Designing a nanobody against a bacterial retroviral aspartyl protease

The surface covered by this nanobody is a patch of strands and loops on a retroviral aspartyl protease from bacteria, where charged side chains lie beside nonpolar ones.

Target sequence: MGRIFKEIEIEGQPAMALFDSGATYTYVRSPLVSNAARKSVARPVHVLLGGKDVEIRELCIVDGKIEGLDFFTDAVPLDEIGQADGHKLDAIIGATTMEHWEIKLDPKNLELDLEGLKRREFTEF

Starting nanobody: QVQLQESGGGLVQAGGSLRLSCAASGSISSIFAMGWYRQAPGKEREFVAAISLTGFTKYRDSVKGRFTISRDNAKNTVYLQMNSLKPEDTAVYYCAASPYWDPDDFDYWGQGTQVTVSS

Numbering runs sequentially along each chain, without an antibody scheme. In the starting binder, Phe32 of the CDR1 loop rests on target Glu7, Pro14, Ala15 and Met16. CDR2 meets the strands around target Glu7 and Pro14, while CDR3 reaches target Pro14, Arg29 and Lys88.

Every verdict on binding comes from evaluating the interface of a predicted structure, with nothing measured. All mutations are in the binder and are made on the parent, the best design so far.

1. Problem: What does p.Trp101Met do in CDR3? Solution: The design ranks far worse. Trp101 lies against target Pro14, and with methionine the binder cannot be placed reliably. A flexible chain probably cannot replace a broad aromatic face against the proline ring.

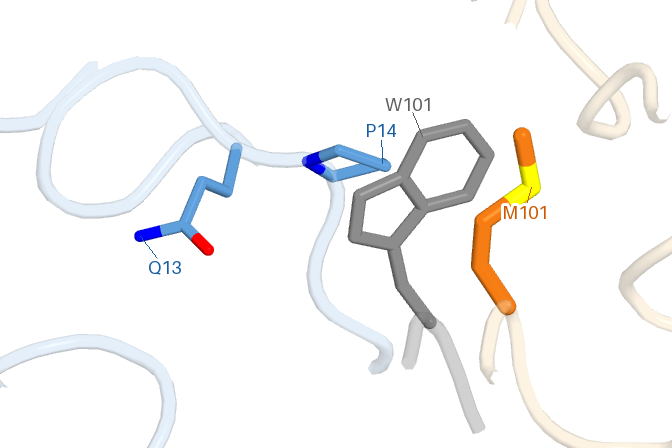
The p.Trp101Met site beside target Gln13 and Pro14, with the old side chain gray, the new one orange and target residues blue. The close-ups each come from a single predicted structure, whose polar contacts are dashed; the discussion ignores those that don't recur across predictions.

2. Problem: How do p.Ser30Gly in CDR1 and p.Pro99Glu in CDR3 fare? Solution: The design is predicted to bind more tightly and becomes the parent. Position 30 still only grazes target Gly86, while Glu99 keeps the contact with target Lys88 and adds a salt bridge to it. Charge pairing is a plausible cause, though neither mutation is tested alone.

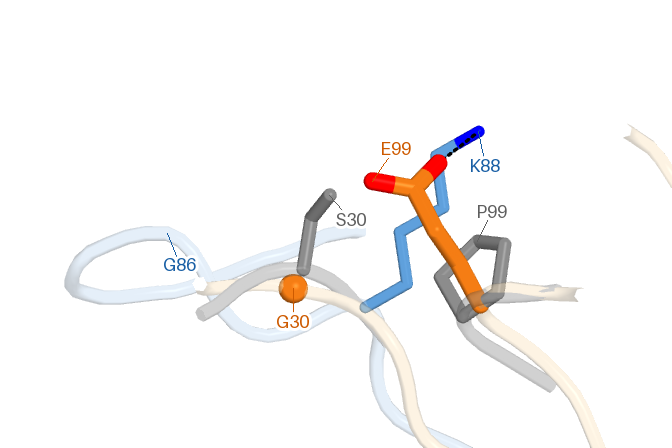
Mutations p.Pro99Glu and p.Ser30Gly with target Gly86 and Lys88.

3. Problem: What follows from p.Leu53Phe and p.Phe56Lys in CDR2? Solution: The calculation strongly disfavors them. In the parent, the Leu53 backbone hydrogen-bonds to target Glu7, and Phe56 covers target Glu9, Gly12 and Pro14. No dependable complex emerges, perhaps because that aromatic cover is lost or because Phe53 is too bulky.

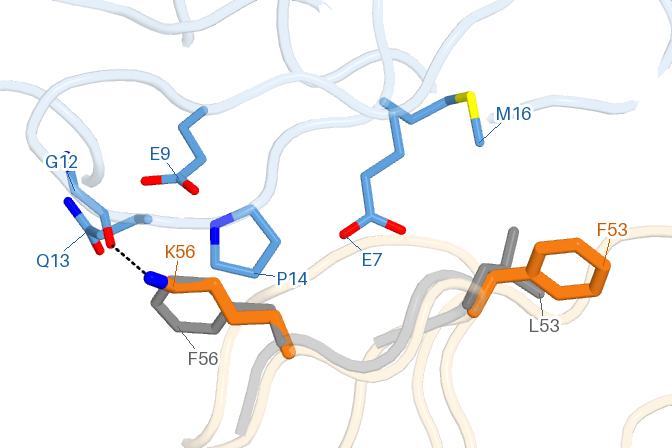
Mutations p.Phe56Lys and p.Leu53Phe with target Glu7, Glu9 and Pro14.

4. Problem: What about p.Ser52Val, p.Leu53Tyr and p.Tyr100His? Solution: The predicted effect is strongly negative. Ser52 and the Leu53 backbone hydrogen-bond to target Glu7, while Tyr100 lies against target Arg29, Lys88 and Asp90. Valine lacks serine's hydroxyl, but the new arrangement is too uncertain to assign blame.

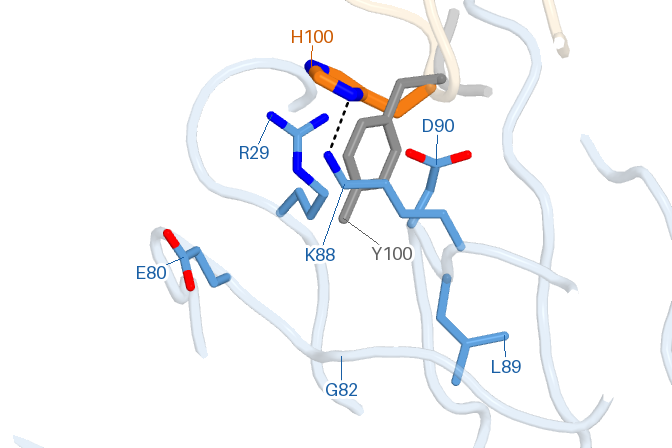
Mutation p.Tyr100His among target Arg29, Lys88 and Asp90.

5. Problem: Where does p.Thr54Tyr with p.Tyr100Arg rank? Solution: It ranks far worse. Thr54 holds target Glu7 through both backbone and side chain, and the variant has no trustworthy placement. Tyrosine may crowd that spot, although the loss of the Tyr100 ring could also matter.

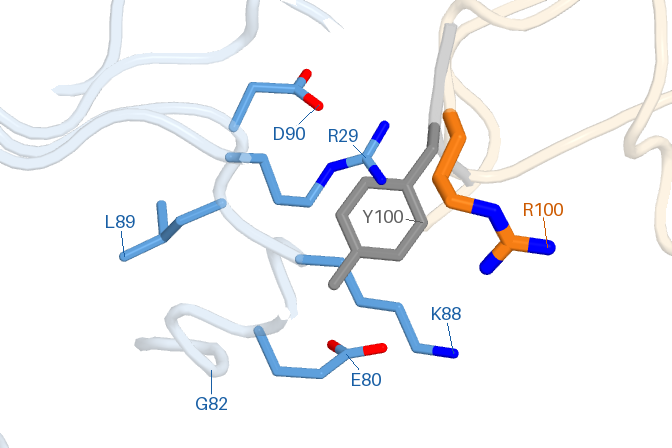
Mutation p.Tyr100Arg, overlaid on the parent's pose, near target Arg29, Glu80 and Asp90.

6. Problem: What happens with p.Thr54Arg, p.Glu99Gln and p.Trp101His? Solution: A much weaker binder is expected. The original residues meet target Glu7, Lys88 and Pro14, respectively, and the new contacts cannot be established. Added bulk, a lost charge and a smaller ring could each contribute.

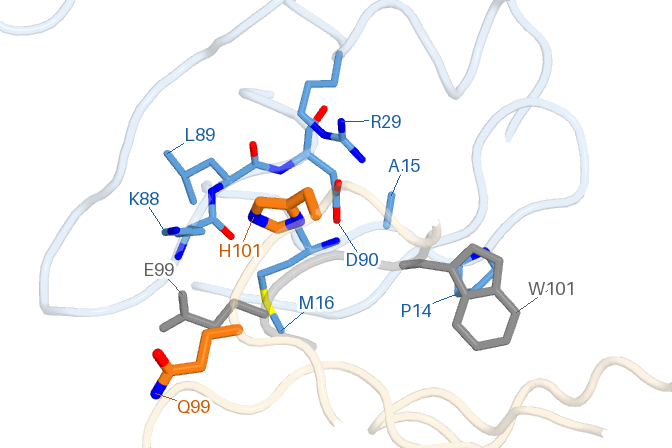
Mutations p.Trp101His and p.Glu99Gln, overlaid on the parent's pose, near target Pro14 and Lys88.

7. Problem: How do p.Phe32Asn, p.Phe56Leu and p.Tyr100Phe combine? Solution: The design is predicted to bind far more weakly. Asn32 gives up phenylalanine's packing on the strands and only brushes target Glu7, Met16 and Lys88. Leu56 keeps target Glu9 and Pro14 but loses Gly12. Phe100 retains tyrosine's contacts, so suspicion falls on the other two mutations.

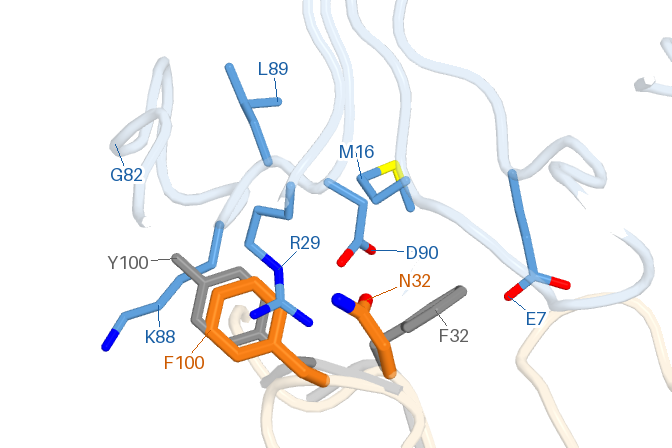
Mutations p.Tyr100Phe and p.Phe32Asn with target Glu7, Met16, Arg29 and Lys88.

8. Problem: What does p.Ser29Glu do in CDR1? Solution: The ranking is essentially unchanged, and the parent stays. Neither residue keeps a lasting contact with the target, so the added charge apparently finds no partner.

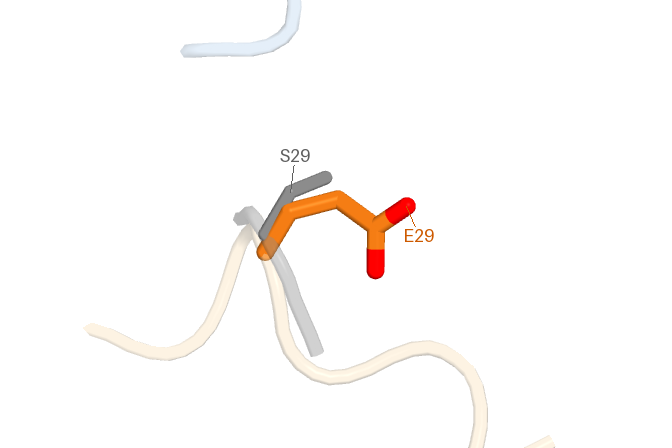
Mutation p.Ser29Glu, with no target residue near enough to draw.

9. Problem: What comes of p.Gly30Asn, p.Leu53Ser and p.Tyr100Arg? Solution: The design ranks worse. Asn30 gains a hydrogen bond to the backbone of target Gly86, Ser53 adds one to target Glu7, and Arg100 forms salt bridges with target Glu80 and Asp90. However, Arg100 also sits near the positive target Arg29. Repulsion, or the cost of stripping water from polar groups, may outweigh the new bonds.

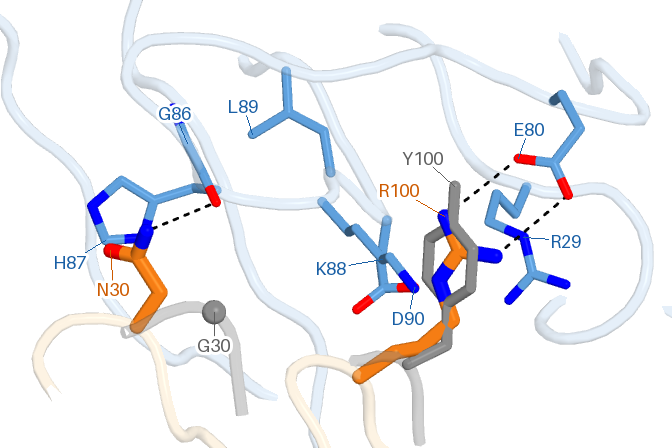
Mutations p.Tyr100Arg and p.Gly30Asn with target Arg29, Glu80, Gly86 and Asp90.

10. Problem: How are p.Phe32Leu, p.Ser52Val and p.Glu99Gln judged? Solution: They are heavily disfavored by the calculation, which finds no convincing complex. Together they remove the ring on the target's strands, the hydroxyl bonded to target Glu7 and the charge paired with target Lys88. Their separate costs are unknown.

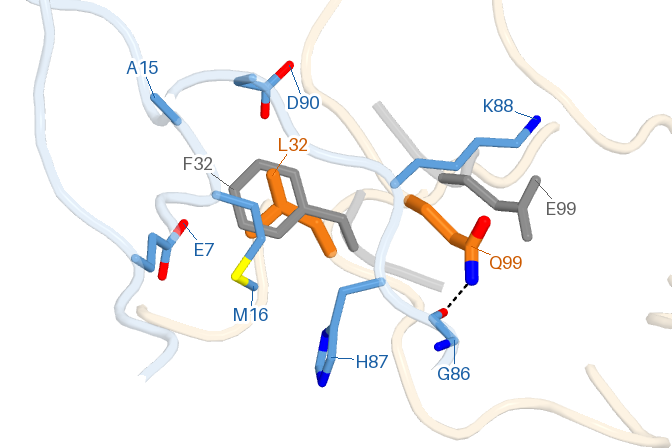
Mutations p.Phe32Leu and p.Glu99Gln with target Glu7, Met16 and Lys88.

11. Problem: What if p.Gly30Ser and p.Glu99Pro accompany p.Tyr100Phe? Solution: The predicted effect is about neutral, and the parent is retained. The salt bridge to target Lys88 disappears, as does the contact of Phe56 with target Gly12, while Phe100 packs as tyrosine does. The contacts do not explain why undoing design 2 costs nothing evident here, but the tyrosine hydroxyl appears dispensable.

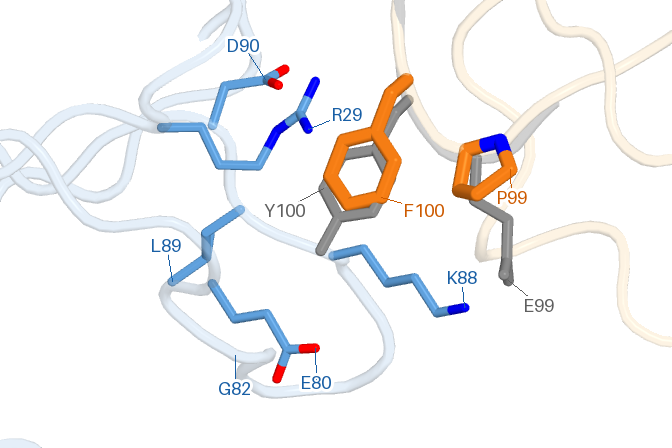
Mutations p.Tyr100Phe and p.Glu99Pro with target Arg29, Lys88 and Asp90.

12. Problem: What does p.Phe32Asn do alone? Solution: Weaker binding is predicted. Packing against target Glu7, Pro14, Ala15 and Met16 gives way to glancing contacts, suggesting that this patch needs a large nonpolar face. The drop is smaller than in design 7, so the other mutations there probably add a cost.

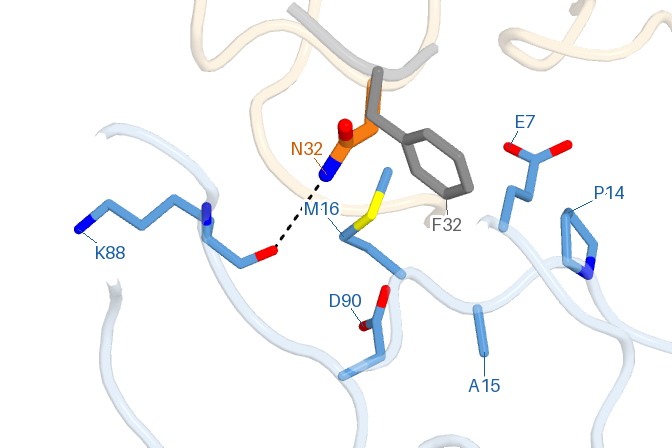
Mutation p.Phe32Asn beside target Glu7, Pro14, Ala15 and Met16.

13. Problem: Where do p.Phe32Leu, p.Ser52Gly and p.Thr54Arg lead? Solution: The design ranks far worse. All three original residues contact target Glu7, and the variant's position on the target is unresolved. Losing a ring and both hydroxyls while adding a long side chain may disrupt the fit around that glutamate.

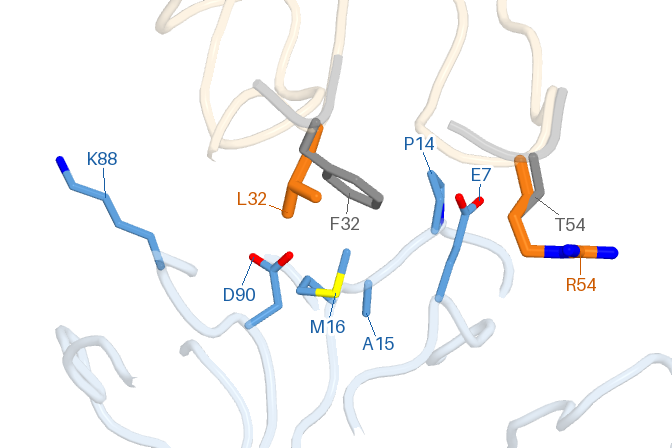
Mutations p.Phe32Leu and p.Thr54Arg, overlaid on the parent's pose, near target Glu7, Pro14 and Met16.

14. Problem: How does p.Thr54Gly fare in CDR2? Solution: It is favored by the calculation and gives the new parent. Gly54 keeps the backbone hydrogen bond to target Glu7, but threonine's side-chain contacts vanish, along with the Leu53 backbone bond to that residue. These losses do not explain the gain. Possibly glycine lets the loop adopt a less strained shape.

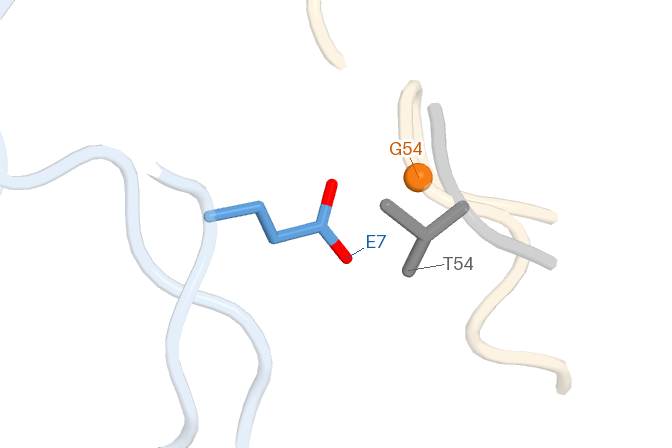
Mutation p.Thr54Gly beside target Glu7.

15. Problem: What follows from p.Ser98Gly, p.Asp105Asn and p.Phe106Met in CDR3? Solution: A stronger binder is expected, and all three are carried forward. None of these positions touches the target consistently, before or after. An indirect effect on loop shape or overall charge is possible, but no single mutation can be credited.

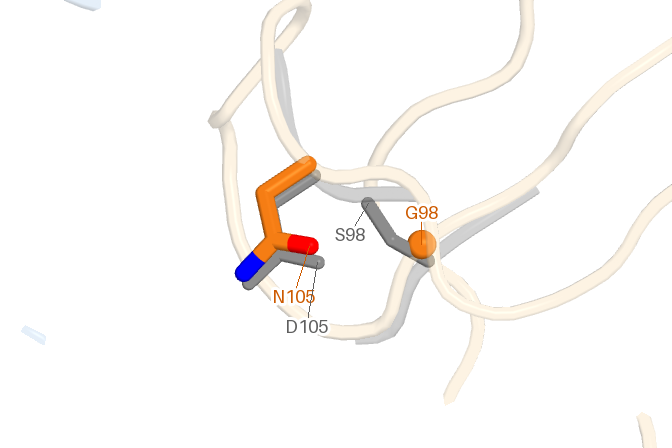
Mutations p.Ser98Gly and p.Asp105Asn, with no target residue near enough to draw.

16. Problem: What about p.Gly54Ala, p.Glu99Val and p.Tyr100Glu? Solution: The predicted effect is negative. Val99 loses the salt bridge to target Lys88. Glu100 pairs with target Arg29 and Lys88, but forfeits tyrosine's packing against target Arg29 and Asp90 and its hydrogen bond, present in this parent, to target Glu80. Ala54 adds packing against target Glu7, and Leu53 and Phe56 regain earlier contacts. The CDR3 losses, or giving up glycine, may outweigh these additions.

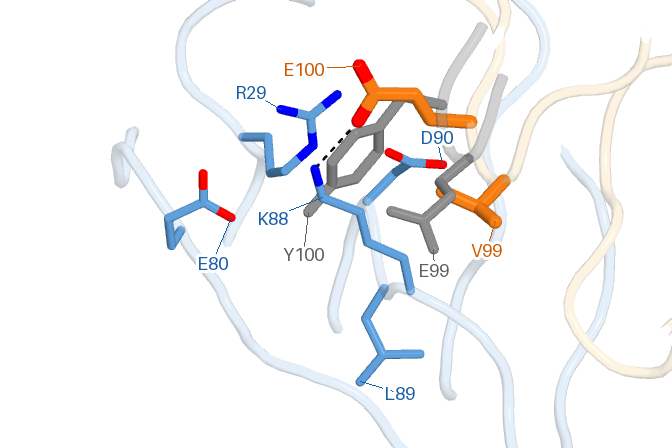
Mutations p.Tyr100Glu and p.Glu99Val with target Arg29, Glu80, Lys88 and Asp90.

17. Problem: How do p.Ser29Phe and p.Phe56Arg fare? Solution: Predicted binding is far weaker, and no reliable arrangement is found. In this parent Ser29 skims target Gly86 and His87, while Phe56 rests on target Glu9 and Pro14. As in design 3, a positive side chain may be a poor substitute for the ring despite the nearby glutamate, though Phe29 could share the blame.

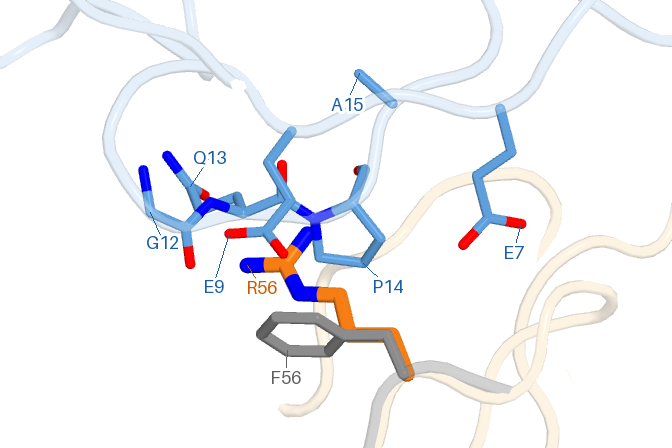
Mutation p.Phe56Arg, overlaid on the parent's pose, near target Glu9 and Pro14.

18. Problem: What happens with p.Ile31Phe, p.Ser52Asp and p.Tyr100Asn? Solution: The design ranks far worse, and its contacts are uncertain. Ile31 only brushes target His87, whereas Ser52 and Tyr100 are closely engaged. Asp52 may repel target Glu7, and Asn100 offers no ring to lay against target Arg29 and Lys88.

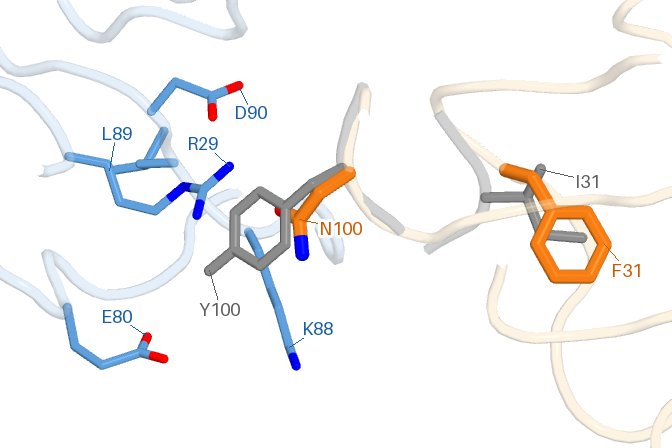
Mutations p.Tyr100Asn and p.Ile31Phe, overlaid on the parent's pose, near target Arg29, Lys88 and Asp90.

Design 15 is the best overall, ranking far better than the start, with a confidently predicted interface. It carries p.Ser30Gly, p.Thr54Gly, p.Ser98Gly, p.Pro99Glu, p.Asp105Asn and p.Phe106Met.

Final nanobody: QVQLQESGGGLVQAGGSLRLSCAASGSISGIFAMGWYRQAPGKEREFVAAISLGGFTKYRDSVKGRFTISRDNAKNTVYLQMNSLKPEDTAVYYCAAGEYWDPDNMDYWGQGTQVTVSS

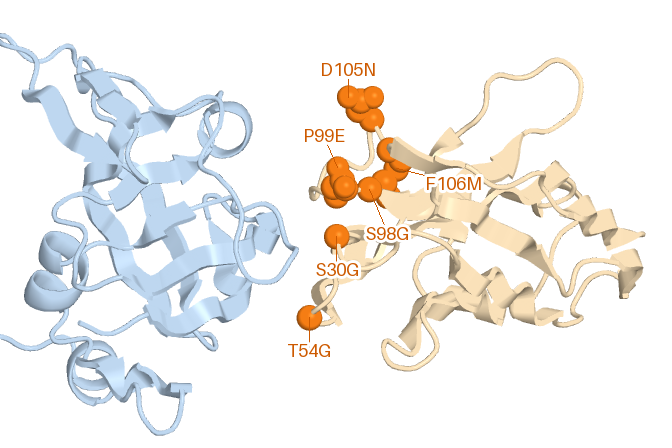
The final complex, with the target pale blue, the binder pale orange and side chains that differ from the start as orange spheres.

Against this target, the predictions favor aromatic side chains at binder positions 32, 56 and 101, gathered around target Pro14. Single mutations support this for Phe32 and Trp101, while the case for Phe56 rests on combinations. Beside target Glu7 they favor small residues, with Ser52 offering a hydroxyl and Gly54 its backbone. Near target Lys88 they favor Glu99, although its salt bridge is not essential, and a tyrosine or phenylalanine at position 100. The CDR3 combination of Gly98, Asn105 and Met106 is also favored, despite lying away from direct contact.

The calculations disfavor designs that replace the contacting rings with smaller or charged groups, remove Ser52, or put bulk at position 54, though most of this evidence comes from combined mutations. Extra hydrogen bonds and salt bridges do not by themselves ensure tighter predicted binding.